Tuning a nanobody against a bacterial sigma factor

The starting design was a 126-residue nanobody, modelled against a stretch of a bacterial RNA polymerase sigma factor, a protein that directs the polymerase to promoters.

Target sequence: DDLTLQEALNGFLGMLGEEKRNIFLRRYWYLDSVAEIAKRFGVSQSKVKTTLFRIRKQLREYLRKEGYTV

Starting nanobody: QVQLVESGGGLVQAGGSLRLSCAVSGRSISTFYVGWFRQAPGKEREFVATIIGSSGITLYADSVKGRFTISRDTAKNMVFLQMNSLKIEDTALYYCAVGLLVLRRAAYLDDAYDYWGQGTQVTVSS

This is the structural model for those sequences.
């Protein structure tokens, strides 16, 4: 269900550590480039990319535990 | 797991039309964002169009609005891109992609999509 998935996403974001959540939101909500995020957080662009990849992997694992086929 | 296979690319004269298809297996497209991206040689991959599985809402890059139409057949788990009034600038490798939980506002970003096809080449000649 789309509504249930959006609620699950909100729950997942609430469980992330502050830095990971902020990086996710900068990329996907505020639409910052990887370079802009790297500058903002004082980390390499590679670190930003790796962090976003790990967050998406964690999201898939979270959704699987919540009963979604992902 | 999730596999995407694009088809329908080819060589076409400017002003012509092509219809791209994307067959998705392993997951239903009705609950995901399914989009088309393209990459021309030497350029970064850019957003073309997406369809939101739950609502059927479509989003388009400004450069293709009015010329391209994204559609779907949920029973066959397929997404289509009808490309009309093709321009030389539309020449690119076209990719189909699925985003499991893409925020609507982020649907334009290629790193919001988790599964990608290998692409189908579209070449527009004058």

Every structure and effect described here was computed, with outcomes resting on a model's rating of the predicted interface and nothing measured. Residues are numbered sequentially along each chain, without an antibody numbering scheme.

The nanobody sat mainly on its CDR3 loop, which lay across the target's helices. Its L100 touched target R60 and V70, L101 met target L5, L59 and L63, and L103 rested against target L9, Y28 and W29. Binder A106, L109, D111 and A112 gathered around target Y28, while binder R105 leaned on target W29. Salt bridges joined binder D111 to target R27, and binder D114 to target R56 and R60. From CDR1, the binder's own R27 reached T69 and V70 at the target's tail, and in CDR2, S54 hydrogen-bonded to target D2.

Each mutant was made from the working design, the best one up to that point, and all mutations were in the binder.

1. With R105->M, the binder was expected to hold the target less tightly than the working design. In CDR3, the arginine had lain against target W29 and hydrogen-bonded to its backbone. Methionine keeps much of the length but lacks the flat, hydrogen-donating tip, which may be why the model could not place this mutant reliably.

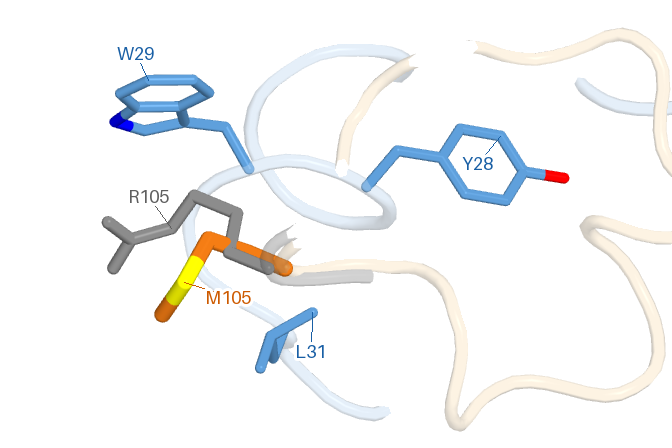
R105->M near target Y28, W29 and L31, with the old side chain in gray, the new one in orange and target residues in blue. Throughout, dashed lines are the polar contacts of just the one model drawn; the discussion ignores those that don't recur across predictions.

2. S54->V, L100->E and R105->S together likely made a poorer binder, and its position was uncertain. Valine could not repeat the serine's hydrogen bond to target D2, glutamate put a charge where leucine had touched target R60 and V70, and serine offered target W29 little surface. Any of these could have been responsible.

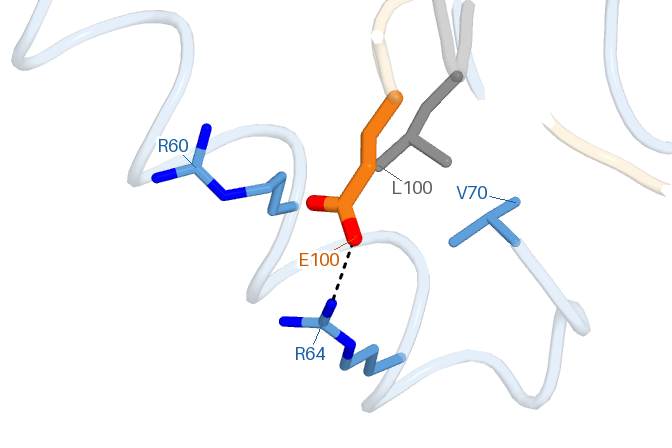
L100->E with target R60, R64 and V70.

3. D111->N was predicted to reduce affinity. This CDR3 aspartate had formed a salt bridge with target R27, besides touching target Y28 and hydrogen-bonding to it through the backbone. No dependable binding mode emerged for the mutant. Asparagine is nearly the same shape but neutral, which suggested that the charge mattered.

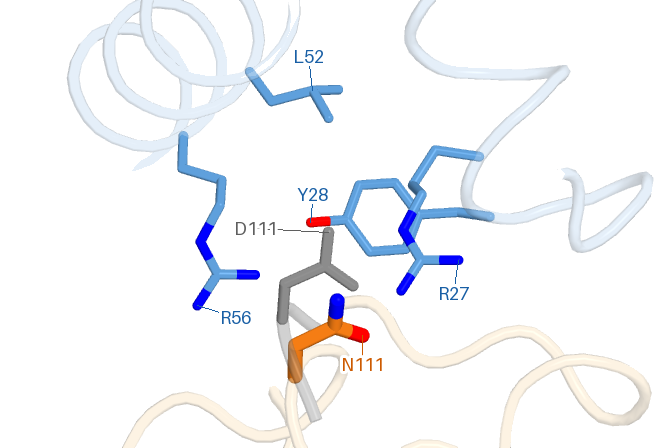
D111->N among target R27, Y28, L52 and R56.

4. With S54->Y, L103->I and D111->K, the modelled interaction lost strength, and the binder found no clear placement. Tyrosine added bulk near target D2, and isoleucine reshaped the side chain that had met target L9, Y28 and W29. Lysine set a positive charge where aspartate had paired with target R27, a plausible clash, though the three effects could not be separated.

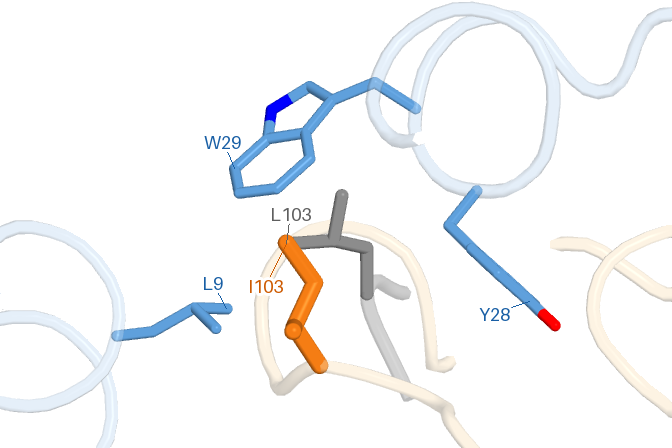
L103->I beside target L9, Y28 and W29.

5. The mutant carrying G26->S, L103->I and R105->Y was expected to bind more tightly, and it became the working design. In CDR1, S26 grazed target T69, where glycine had made no lasting contact. I103 kept target Y28 and W29 but traded L9 for F24. Y105 gave up the hydrogen bond to target W29 while staying against it, perhaps a favorable pairing of aromatic rings. Elsewhere, binder R27 let go of target V70, and binder D111 lost its close fit against target Y28. The gain belonged to the trio as a whole.

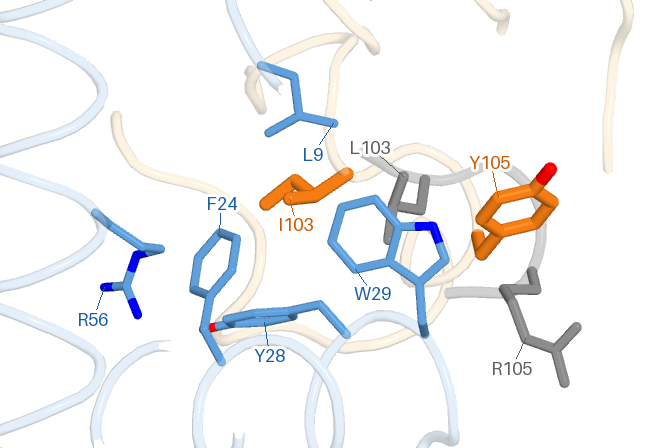
L103->I and R105->Y with target L9, F24, Y28, W29 and R56.

6. F32->L likely made a far poorer binder. The CDR1 phenylalanine had rested on V70, the target's last residue, and without it the model could not settle on a complex. Leucine is also hydrophobic, but its shorter, forked side chain may not have reached or fitted the same spot.

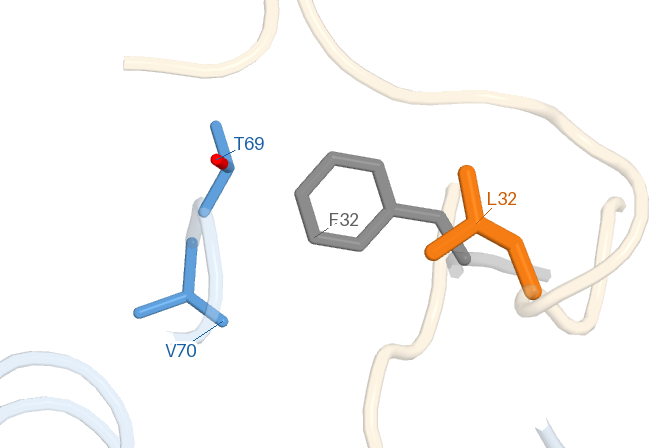
F32->L next to target T69 and V70.

7. Y108->H was predicted to enhance affinity, and it was carried forward. The tyrosine in CDR3 had made no consistent contact with the target, whereas histidine lay against L31 in a target loop. The smaller ring may have tucked in more easily, adding a contact at the edge of the interface.

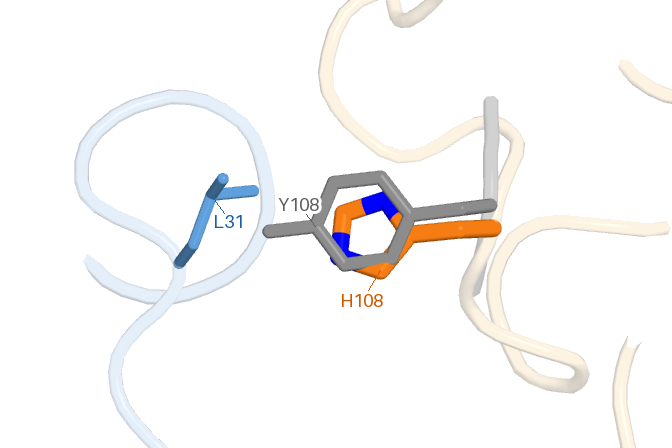
Y108->H beside target L31.

8. F32->L was tried again, now with H108 present, and the computed interaction lost a great deal of strength. Phenylalanine had still been touching target V70, and the leucine mutant again had no reliable placement. The added CDR3 contact apparently could not compensate for this change in CDR1.

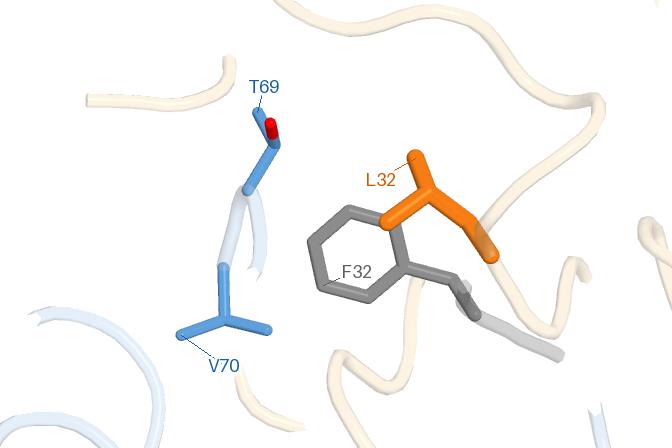
F32->L with target T69 and V70.

9. A binder with S54->T, A106->V and D114->S was expected to hold the target far less tightly. S54 had by then only brushed target D2, but A106 had sat against target Y28, and D114 had bridged to target R56 and R60. Valine may have crowded the tyrosine, and serine could not form salt bridges. With three mutations and an unresolved complex, neither explanation could be confirmed.

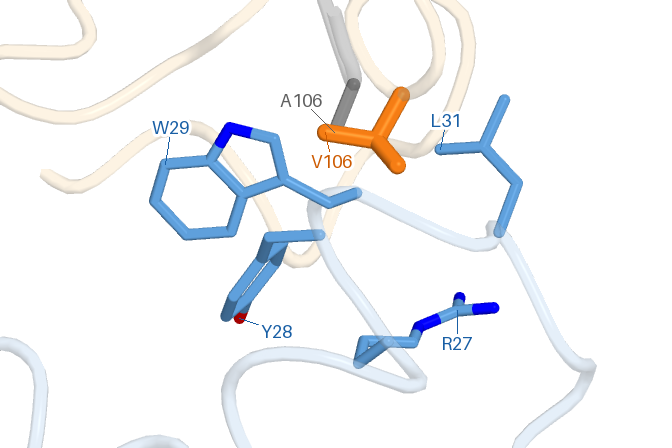
A106->V, laid onto the working design's pose, with target R27, Y28, W29 and L31.

10. T31->D, L101->M and L109->Q together likely gave a much poorer binder, which the model could not dock convincingly. In CDR1, T31 had hydrogen-bonded to the backbone of target T69, using a hydroxyl that aspartate lacks. In CDR3, L101 had touched target L5, and L109 target R27. Making one leucine more flexible and the other polar may have loosened those contacts, but no single cause stood out.

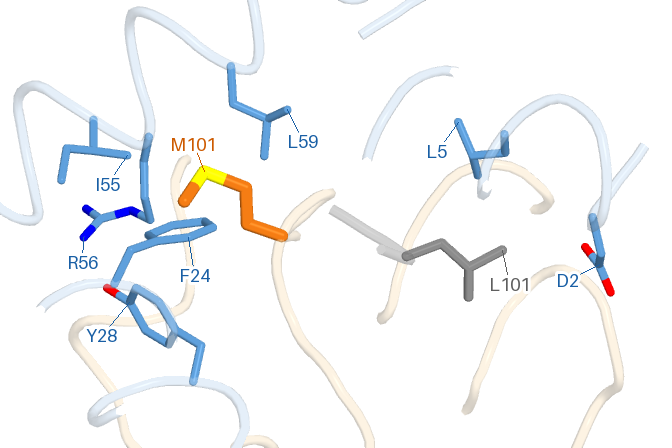
L101->M, overlaid on the working design's pose, with target residues including L5, F24, Y28 and L59.

11. D111->E was predicted to reduce affinity sharply. The aspartate had paired with target R27 and made backbone hydrogen bonds to target Y28 and R56. Glutamate kept the charge and added just one carbon, yet the binding mode became uncertain. Taken with the asparagine result, this suggested that the site needed both a negative charge and a short reach.

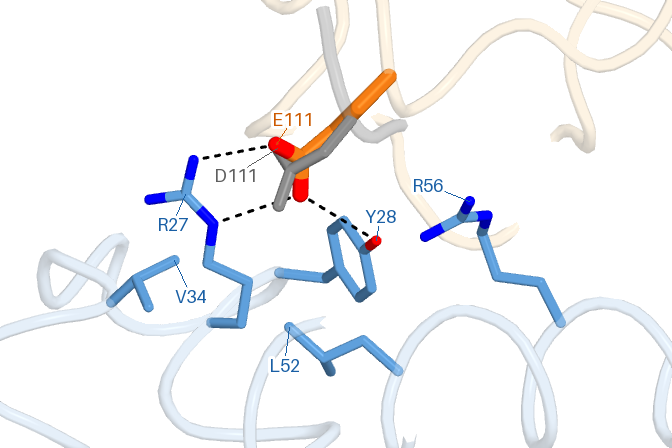
D111->E among target R27, Y28, V34, L52 and R56.

12. With V102->E, the modelled interaction lost much of its strength, and no trustworthy complex remained. This CDR3 valine had nestled against target L5 and L9. Two leucines offer a carboxylate nothing to pair with, so the cost of burying a charge was a likely explanation.

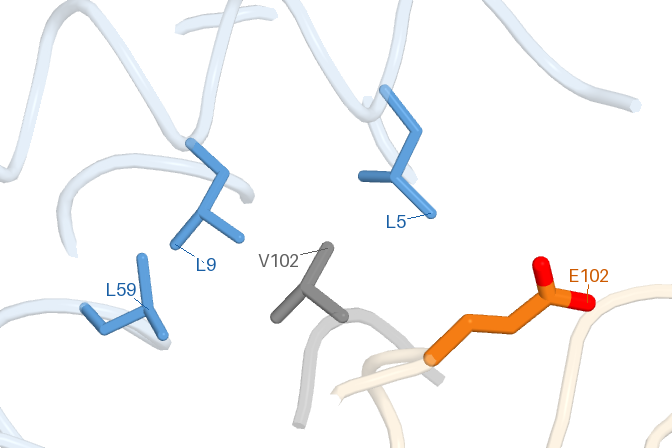
V102->E facing target L5, L9 and L59.

13. The Y105->I mutant was expected to bind far less tightly. Isoleucine still touched target W29, as tyrosine had, so the contacts alone did not explain the drop. One reading is that the tryptophan preferred a flat partner, which tyrosine and arginine could supply and isoleucine, methionine and serine could not.

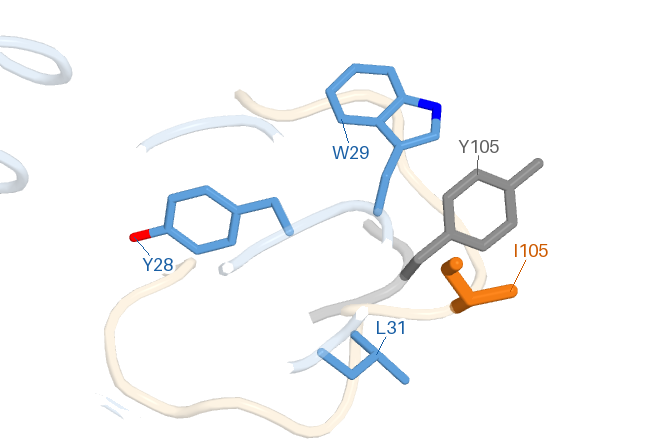
Y105->I near target Y28, W29 and L31.

14. S28->T likely made a far better binder, and it joined the working design. Neither serine nor threonine kept any steady contact with the target from this CDR1 position. The gains appeared elsewhere: binder T31 now lay against target Y68 and V70, and binder L100 reached target L63. The extra methyl group may have steadied CDR1 in a shape that seated the binder better, although the contacts did not show how.

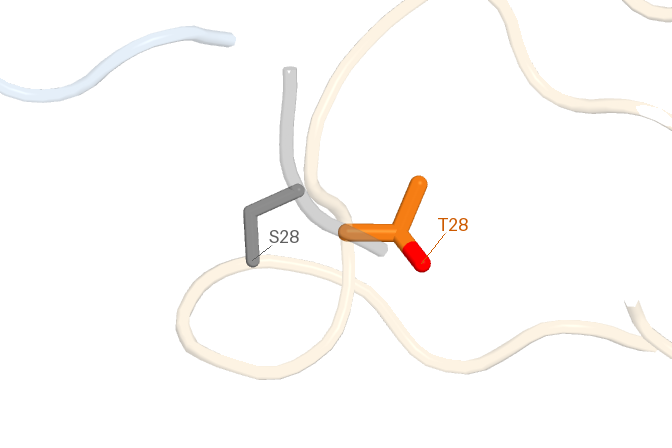
S28->T, with no target residue near enough to be drawn.

15. T31->Y was predicted to reduce affinity. Threonine had touched target Y68 and V70 while hydrogen-bonding to the backbone of target T69. Tyrosine touched all three residues but lost the hydrogen bond. A small side chain with a well-placed hydroxyl seemed to suit the target's tail better than a large ring.

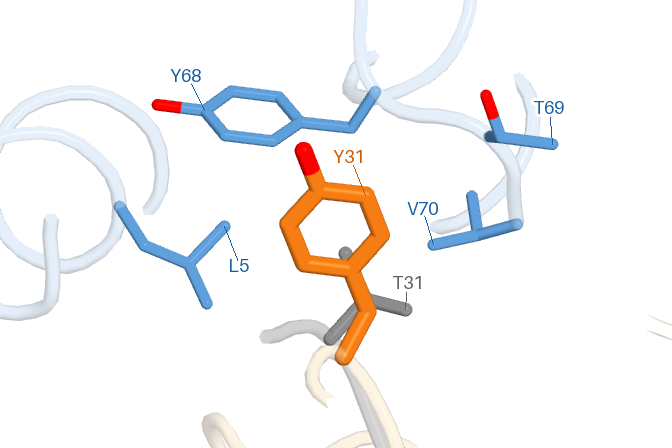
T31->Y with target L5, Y68, T69 and V70.

16. With F32->M, the predicted interaction kept about the same strength, and the working design retained phenylalanine. Methionine rested on target V70 just as the ring had. Aromaticity therefore seemed dispensable here, and a long, flexible side chain may have managed a fit that leucine could not.

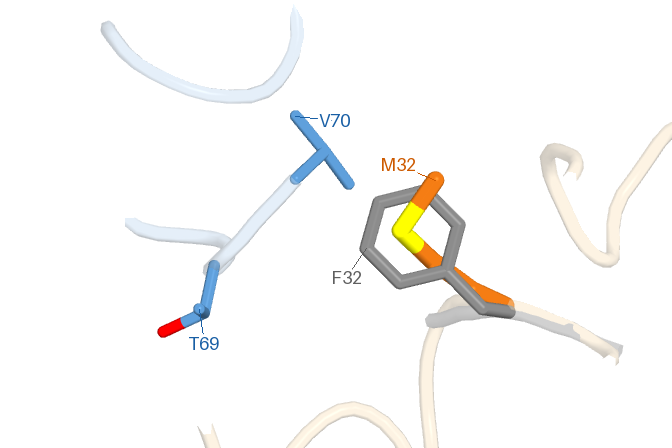
F32->M beside target T69 and V70.

17. The mutant with L100->V, D111->N and A112->W was expected to bind much less tightly, and its placement was doubtful. Valine shortened a side chain that had spanned target L59, R60, L63 and V70. Asparagine removed the charge facing target R27, and tryptophan added great bulk where alanine had met target Y28. D111->N had already been unfavorable alone, but the share of the other two was unknown.

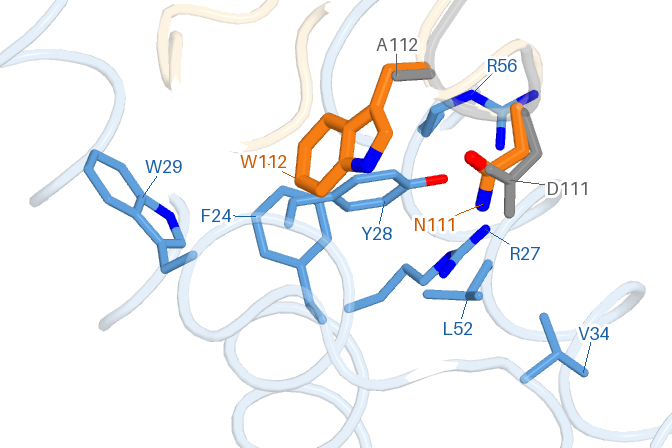
D111->N and A112->W, laid onto the working design's pose, with target residues including R27, Y28, W29 and R56.

18. D111->G, D114->R and Y115->N together likely made a far poorer binder, with no well-defined complex. Glycine removed the partner of target R27, and arginine brought a positive charge toward target R56 and R60. Asparagine replaced a CDR3 tyrosine that had leaned on target R60 and hydrogen-bonded to target R64 and the V70 backbone. Stripping both acids from such a basic surface probably contributed, though these mutations were only assessed together.

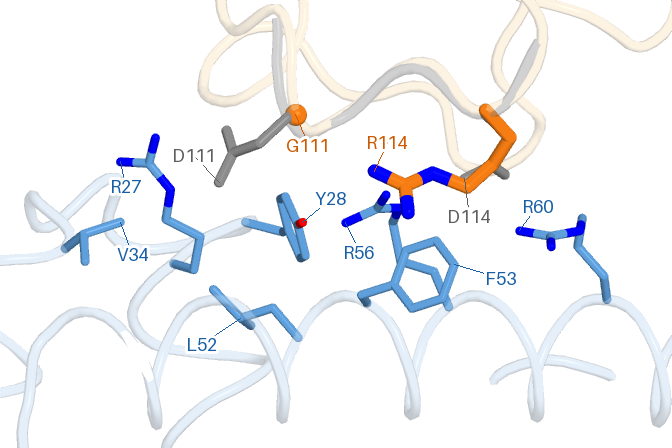
D111->G and D114->R, overlaid on the working design's pose, with target residues including R27, Y28, R56 and R60.

The best design overall was mutant 14, carrying G26->S, S28->T, L103->I, R105->Y and Y108->H. It was predicted to bind far better than the starting nanobody, and the model was confident in its interface.

Final nanobody: QVQLVESGGGLVQAGGSLRLSCAVSSRTISTFYVGWFRQAPGKEREFVATIIGSSGITLYADSVKGRFTISRDTAKNMVFLQMNSLKIEDTALYYCAVGLLVIRYAAHLDDAYDYWGQGTQVTVSS

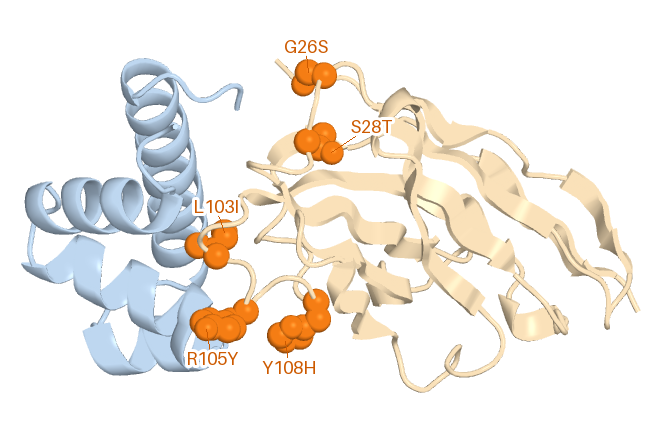
The whole final complex, with the target in pale blue, the binder in pale orange and the side chains that differ from the start as orange spheres.

For this target, the predictions favored a CDR3 that combined acidic and hydrophobic side chains. Binder D111 met target R27, where only aspartate served among the residues tried. Binder D114 paired with target R56 and R60, and Y115 engaged target R60, R64 and V70, though neither was changed alone. Binder L100, L101, V102 and I103 covered the hydrophobic surface formed by target L5, L9, F24, Y28, L59 and L63. Small alanines at binder 106 and 112 flanked target Y28, a flat ring at 105 suited target W29, and histidine at 108 reached target L31.

In CDR1, the predictions favored threonine at 31 to hydrogen-bond to the target's tail, phenylalanine or methionine at 32 against target V70, and threonine at 28, apparently as indirect support. They argued against neutralizing or lengthening D111, putting an acid at 102, placing a bulky ring at 31, or giving 105 an aliphatic side chain. Even changes that looked conservative, such as leucine at 32, carried a large predicted cost.